The target is 23S rRNA (Cytidine1920-2'-O)/16S rRNA (Cytidine1409-2'-O)-methyltransferase.

Target sequence: MRLDQLLVSQGLASSRTRAQRLIRHGRVSLANAQQTLGKPSEKWPEDTRFEVAPDPEERYVSRAGLKLEAVLTALELRLDGLNILDVGQSTGGFSDCALQAGARHVVGIEVGHGQLDARLRRDPRITCLEGINARAMRNEPSLQAALSEHPVDLAVMDVSFISQTLILPELAALLPANGRLISLVKPQFELTANALDKRGVVRDPANYPRVEARLRETCQSLGLTVQHWQASPITGGDGNREFLLYALKTDPHTSA

Starting minibinder sequence: MNFYEVLRKFLYKYPEEVARMSHDDSIKMMVDFAAENGFDFTEDDLYELIDENDLRRALGFVMQ

Modelled complex:
């Protein structure tokens, strides 16, 4: 069996992708051996014993947590006592980062099922709502009930495969006055197909300021003022550059 | 056509199958589907381009 598969099947890594990173980062060895194993595809007997050394880059349940941390650090933003809404919760990288930064509670929504890391699913500070499409979330009864119990102070968003301009109106409706948003921007999902190469990577860096401008405009039209924009410290798994925005909801207007 | 367009077509064609099968089996099936659409992605390419959580999220949007 391949080394990366064995790490997952033995519970030493939570996913194949994480196993491959641990191997590439020199964290994996045979039990009681000093030499690390560097080849994810190398085959071993299924009963082989491995050791995995700690990796500082794997301190969250997913690398998405490192992206949120970068914004919290840059803004010196403390989450002590805050209620978080995690849009696109997935395995819980943003949730994990927010809790480690002092958040009181995290309400997470995800269109998929069974994705949240088991440790986080058992955490009483997390409410995990699965099968919810963020494009139509504002009137979901389970979400309304959760947000009634845990009024949102900060939304964090990590979505893929669709433009976040389809989600921002729903999210703006859920945020109170002075509510805040941190969103991971994936330019490949904000641009048309002709802006991407065969692997889905943005062809021309001139598109990055165009994506920023459009997201600032969309946010402004929804009462969200973008106050900070930065490059992510790490690329997406597809090799695309990513960005993060920080926005403040001004007064929500109830008049037409 | 790019990878994300191939992924969308794959999920629209086989949503029930992908929902029930393992990530490894989905990747193998996607290699064959990509080849039919003019892409020569390997299994290793696909593991790099889309992990299990991303695949489940993309599937969730298709099945809604």

All structures and binding outcomes here are computational predictions, not experimental measurements.

The first step introduces R57Y and F61D into the starting binder, and the pair is predicted to reduce affinity. In helix 5, binder Arg57 forms a salt bridge with target Glu110 and a hydrogen bond to the backbone of target Asp158; tyrosine replaces these with packing against target Gly88, Val159 and Ser160. Binder Asp61 pairs with target Arg135 but gives up the ring's contacts with target Val111, Asn133 and Ile162. Either exchange could be costly, and the starting design remains the running best.

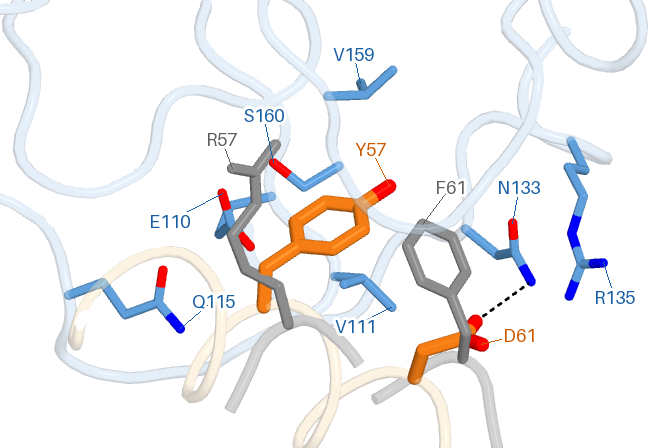
R57Y and F61D near target Glu110, Val111 and Arg135, with old side chains in gray, new ones in orange and target residues in blue. These views use one predicted model apiece and draw its polar contacts as dashes; the text goes by what most predictions agree on, which may be fewer bonds.

Should L7M and G60M be adopted, the target is expected to be held more tightly. Binder Gly60 only grazes target Val111, whereas methionine lies against target Gly88, Ile109, Glu110, Val111 and Ala134 and forms a backbone hydrogen bond with the last. In helix 1, binder Met7 loses the leucine's contact with target Phe161. The added packing may outweigh the losses, which include the salt bridge to target Glu110, but the binder also shifts position, so the cause is uncertain. Both substitutions are carried forward.

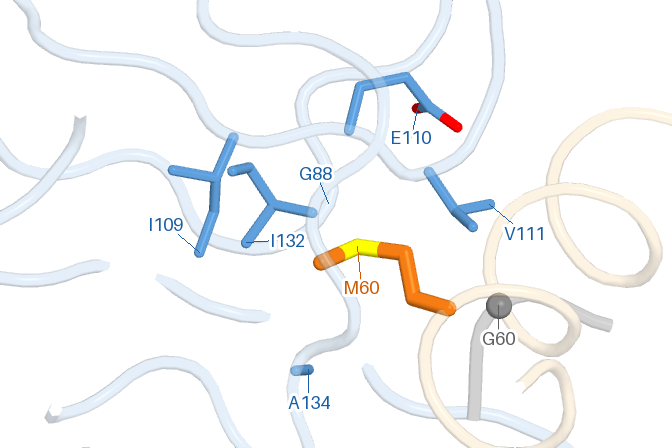
G60M near target Ile109, Val111 and Ala134, with the old binder laid onto the new pose.

With E5F and R57Q in place, the target is predicted to be engaged less well than by the running best. Binder Phe5 gains packing against target Ala193. Binder Gln57 keeps the arginine's hydrogen bond to the backbone of target Gly88 but no longer reaches target Asp158. A shorter, uncharged side chain plausibly suits this acidic neighborhood less well, although the two substitutions are not separated. Neither is kept.

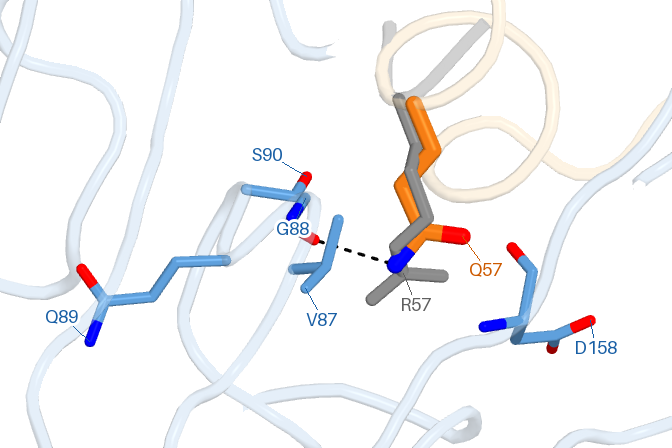
R57Q beside target Gly88, Ser90 and Asp158.

The R8F, M60G variant is a stronger predicted binder than the running best. Binder Arg8 contacts target Phe161 and Ile162 and hydrogen bonds to the former's backbone; phenylalanine retains only the packing on Phe161, perhaps a favorable pairing of aromatic rings. Restoring binder Gly60 removes the methionine's contacts, yet the pose shifts, and binder Asp24 and Asp45 gain salt bridges to target Arg16 and Arg199, respectively. Extensive packing at one position thus appears dispensable. The running best now carries L7M and R8F.

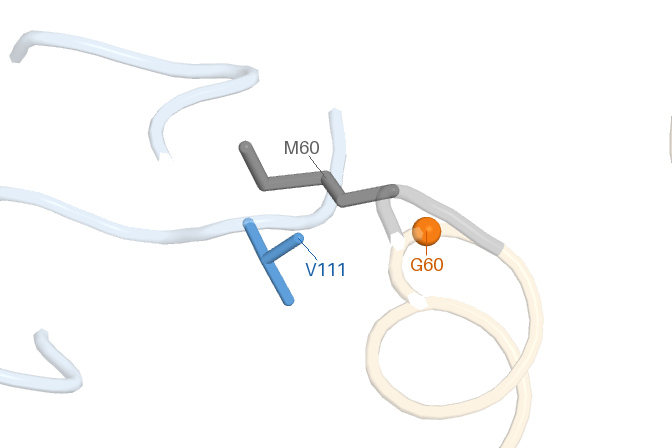
M60G beside target Val111, with the old binder laid onto the new pose.

The combination of D44S and A58L is classed by prediction as strongly affinity-reducing. In helix 4, binder Ser44 loses the aspartate's salt bridge to target Arg2, and the neighboring bridge from binder Asp45 to target Arg199 also disappears. Binder Leu58 rests on target Phe161, as alanine does. Lost charge pairing, crowding by the larger leucine, or both could be responsible. The pair is discarded.

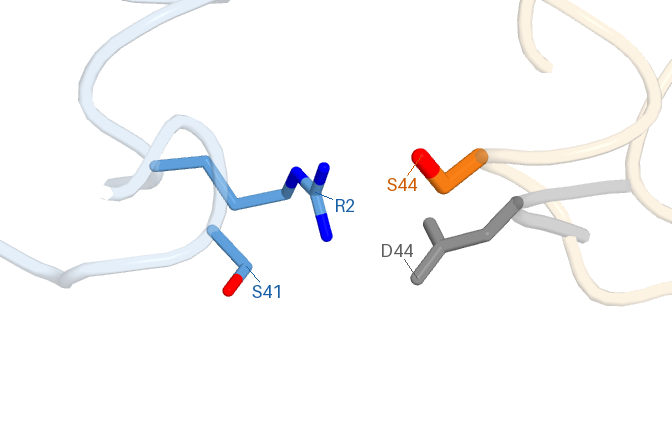
D44S near target Arg2 and Ser41.

If M7L and F39L are adopted, a tighter hold on the target is predicted. Both substitutions loosen direct contacts: binder Leu7 only brushes target Phe161, and binder Leu39, in a loop, scarcely reaches target Lys198, on which the phenylalanine rests. Nearby, binder Phe41 gains packing against target Arg199. The loop may settle more favorably, but the contacts do not clearly explain the gain. Both are kept, leaving R8F and F39L as the differences from the start.

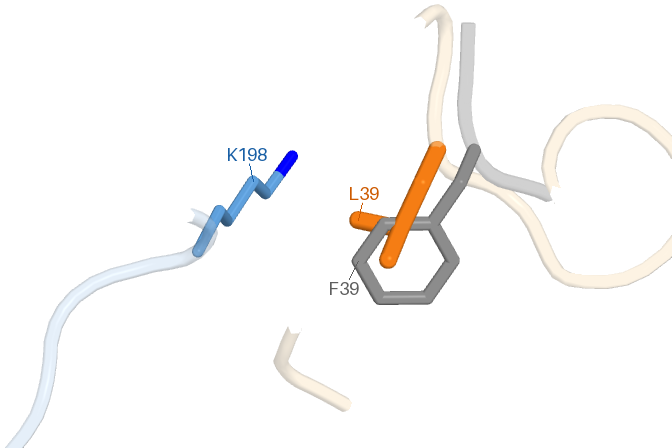
F39L beside target Lys198.

With R56K and Q64A, modelled binding is about as good as that of the running best. Binder Lys56 preserves packing on target Gln115 without the arginine's hydrogen bond to the backbone of target Gly114. At the binder's C terminus, Ala64 loses a hydrogen bond to the backbone of target Gly131 and most contact with target Val111. These bonds seem to contribute little, and the running best is unchanged.

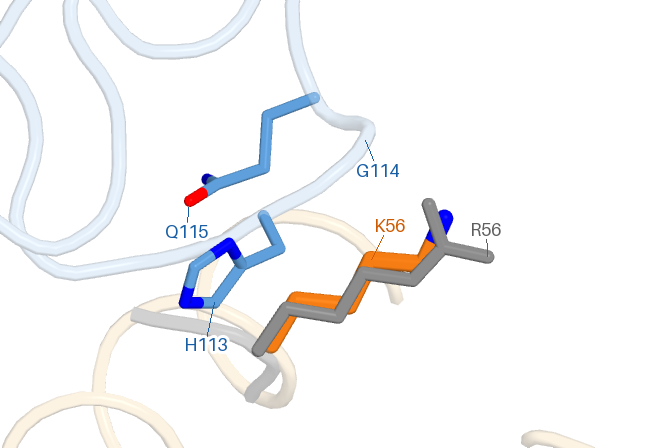
R56K near target His113, Gly114 and Gln115.

The F41Y, Y47W variant is computed to bind more weakly than the running best. Binder Tyr41 largely loses the phenylalanine's packing on target Arg199, possibly because the added hydroxyl fits poorly in this loop position. In helix 4, binder Trp47 still lies against target Arg16 and Gln20 but lacks the tyrosine's hydrogen bond to that arginine. Neither substitution is retained.

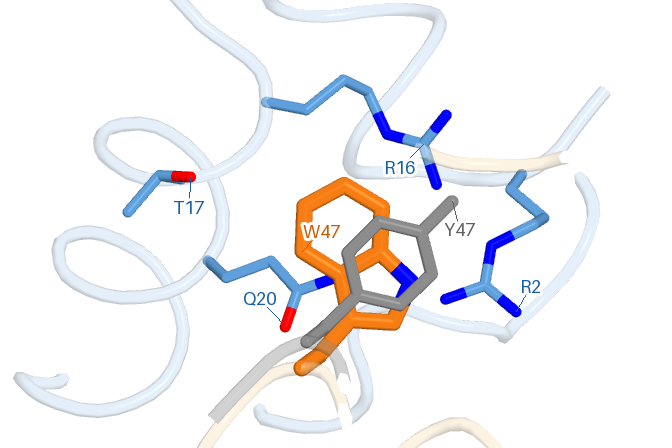
Y47W near target Arg2, Arg16 and Gln20.

The next step pairs A34S with F61Y and is predicted to be roughly affinity-neutral. Binder position 34, in helix 3, has no stable target contact with either side chain. Binder Tyr61 stays against target Val111 and Ile162 while exchanging target Phe161 for Asn133, suggesting that the site tolerates a hydroxyl on the ring without rewarding it. The running best stands.

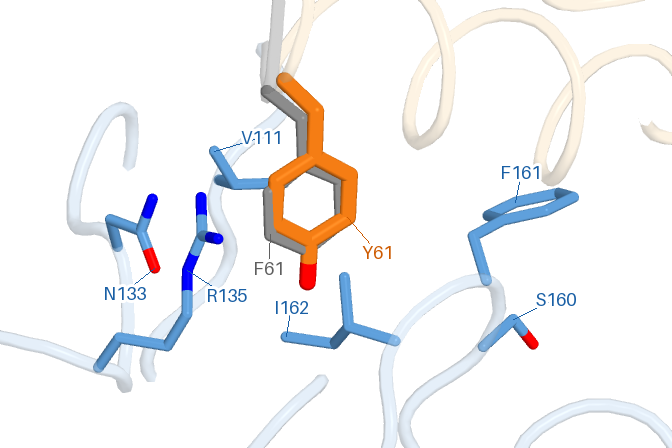
F61Y among target Val111, Asn133, Phe161 and Ile162.

Should L49F and D51H be adopted, the target is expected to be held far more weakly. In the running best, binder Leu49 sits against target Arg199 and Asp238, and binder Asp51, in the following loop, against target Thr17. The variant cannot be placed reliably on the target, so its contacts offer no explanation. Excess bulk or the lost negative charge are only possibilities. Both substitutions are dropped.

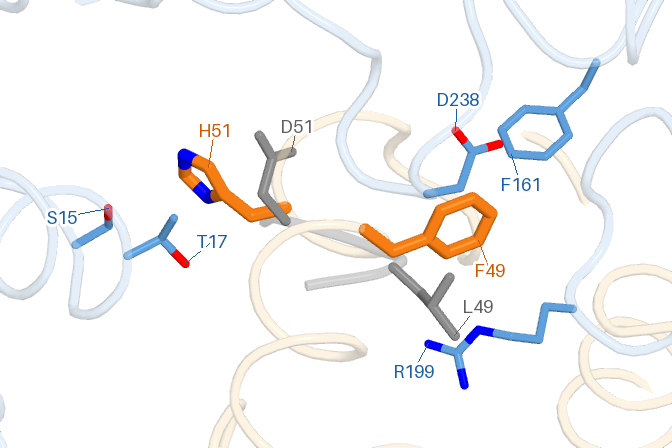
L49F and D51H with target Thr17, Arg199 and Asp238.

With D45W and F61D in place, predicted engagement is far poorer than with the running best. Binder Trp45 replaces a salt bridge to target Arg199 with packing, and binder Phe41, Glu48 and Leu49 all lose contact with that arginine. Binder Asp61 retains little of the ring's contact with target Val111, Phe161 and Ile162. Removing a charge from an ion pair while placing one beside a hydrophobic patch probably harms both sites. The pair is not kept.

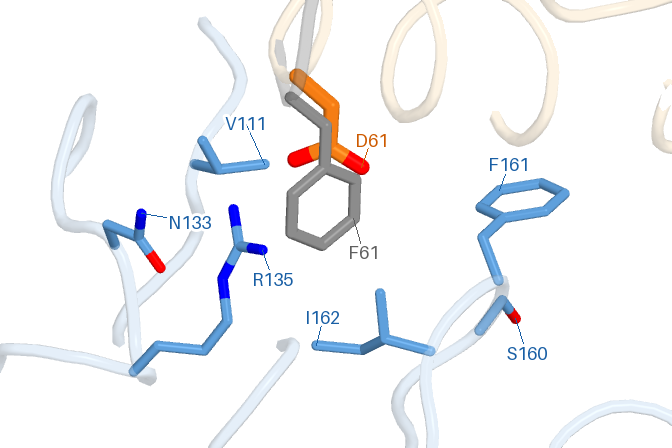
F61D near target Val111, Phe161 and Ile162.

The E5W, N53Q variant differs little from the running best in predicted binding. Binder Trp5 has no persistent target contact, where glutamate only skims target Ala193. Binder Gln53 keeps the asparagine's contacts with target Thr91 and Gln115 and adds packing and hydrogen bonds to the latter. Such polar bonds may merely replace bonds to water, which would account for the lack of gain. Neither substitution is carried forward.

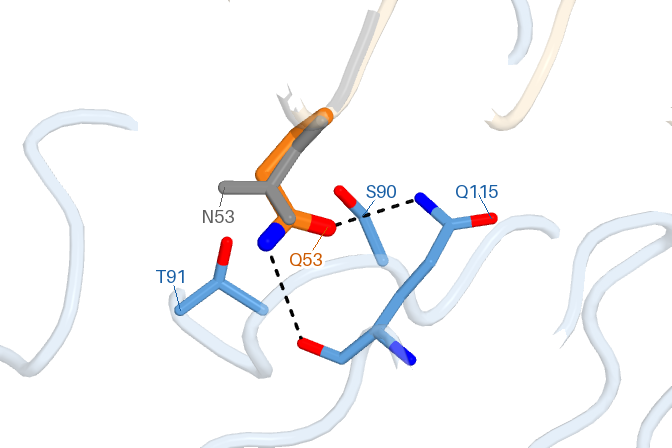
N53Q beside target Ser90, Thr91 and Gln115.

Together, L39Y and R57F are predicted to reduce affinity greatly. Binder Tyr39 regains packing on target Lys198. Binder Phe57 remains against the target but cannot reproduce the arginine's salt bridge to target Glu110 or its hydrogen bonds to target Gly88, Asp158 and Ser160. Binder Phe61 also loses packing on target Val111 and Phe161. Loss of the polar network is a likely cause, consistent with the other replacements of binder Arg57. The running best is retained.

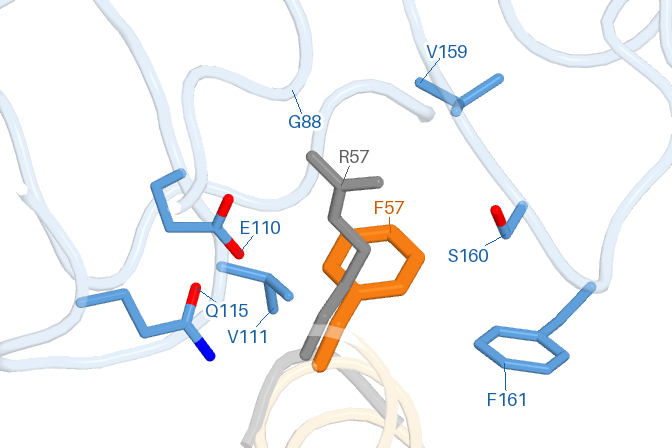
R57F among target Gly88, Glu110, Ser160 and Phe161.

If Y4W and F61Q are adopted, the target is predicted to be held about equally tightly. Binder Trp4 keeps the tyrosine's packing on target Phe161, Phe189, Gly200 and Asp238, while its hydrogen bond moves from Asp238 to the Gly200 backbone. Binder Gln61 leaves target Val111 and Ile162 but still contacts target Phe161 and bonds to the backbone of target Ser160. A ring at position 61 therefore seems optional, at least alongside Y4W. Neither change is kept.

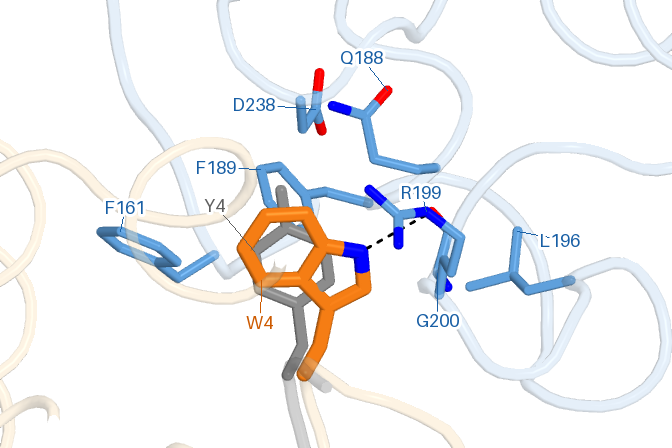
Y4W among target Phe161, Phe189, Gly200 and Asp238.

With Y47W and D54V, the modelled target is engaged about as well as by the running best. Binder Trp47 keeps packing on target Arg16 but loses the hydrogen bond to it and the contact with target Gln20. Binder position 54 makes only glancing contact as aspartate or valine. Tolerance of Y47W here suggests that F41Y accounts for the earlier loss, unless D54V compensates. The running best stays the same.

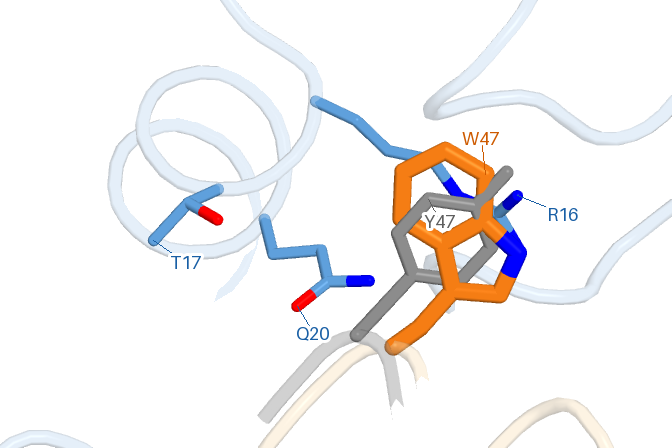
Y47W beside target Arg16, Thr17 and Gln20.

The F8L, E48Y variant is a weaker predicted binder than the running best. Binder Leu8 hardly reaches target Phe161, against which the phenylalanine packs. Binder Tyr48 spreads over target Gln20, Arg21 and Arg24 and hydrogen bonds to target His25, but the glutamate's salt bridges to target Arg24 and Arg199 are gone. The new contacts apparently fail to offset the lost aromatic packing, charge pairing or both, and the pair is set aside.

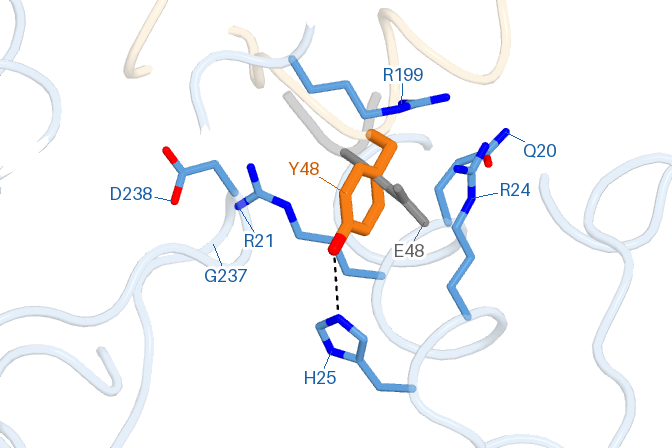
E48Y near target Gln20, Arg21, Arg24, His25 and Arg199.

The step combining D54E and G60A is computed to be approximately affinity-neutral. The longer binder Glu54 turns a marginal contact into a hydrogen bond with target Ser160, and binder Ala60 packs against target Val111, which glycine only grazes. Meanwhile, binder Arg57 loses its hydrogen bonds to target Gly88 and Ser160, so gains and losses may cancel. Neither substitution is adopted.

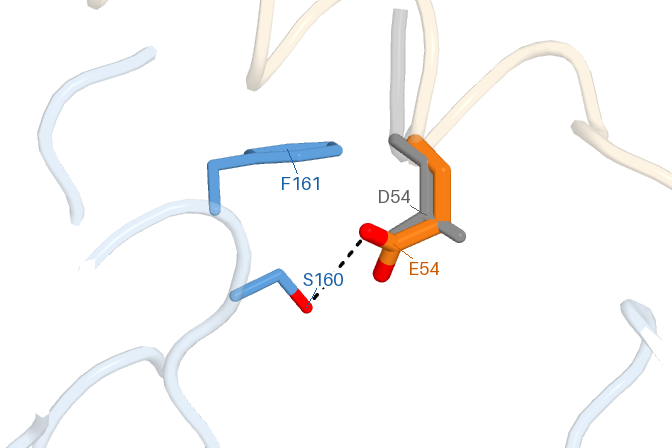
D54E beside target Ser160 and Phe161.

The overall best design differs from the start by R8F and F39L and is predicted to bind far better, with a confidently modelled interface.

Final sequence: MNFYEVLFKFLYKYPEEVARMSHDDSIKMMVDFAAENGLDFTEDDLYELIDENDLRRALGFVMQ

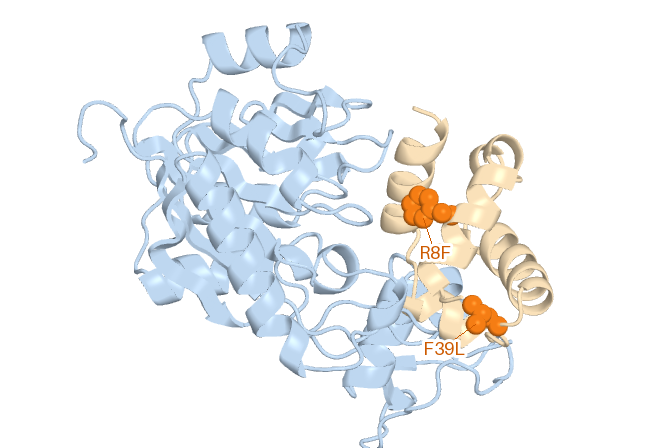
The final complex, with the target in pale blue, the binder in pale orange and the R8F and F39L side chains as orange spheres.

The predictions favor a binder that surrounds target Phe161 with hydrophobic side chains, here binder Tyr4, Phe8, Ile50, Ala58 and Phe61. Aromatic residues appear to suit binder positions 4 and 8, and a small one position 58. Position 61 accepts phenylalanine, tyrosine or, alongside Y4W, glutamine, whereas both variants with aspartate there fare worse. Arginine is favored at binder position 57, where it reaches target Glu110 and nearby backbone groups; every variant replacing it loses predicted affinity.

On binder helix 4, the predictions favor acidic residues at positions 44, 45 and 48, facing target Arg2, Arg24 and Arg199. Binder Phe3, Phe41 and Leu49 also pack around target Arg199, and leucine appears suitable at binder position 39. Variants that remove these acids or enlarge binder positions 49 or 58 are disfavored, and extra contacts from binder positions 53, 54 and 60 bring no consistent benefit. Because the substitutions come in pairs, each single-position preference remains an inference.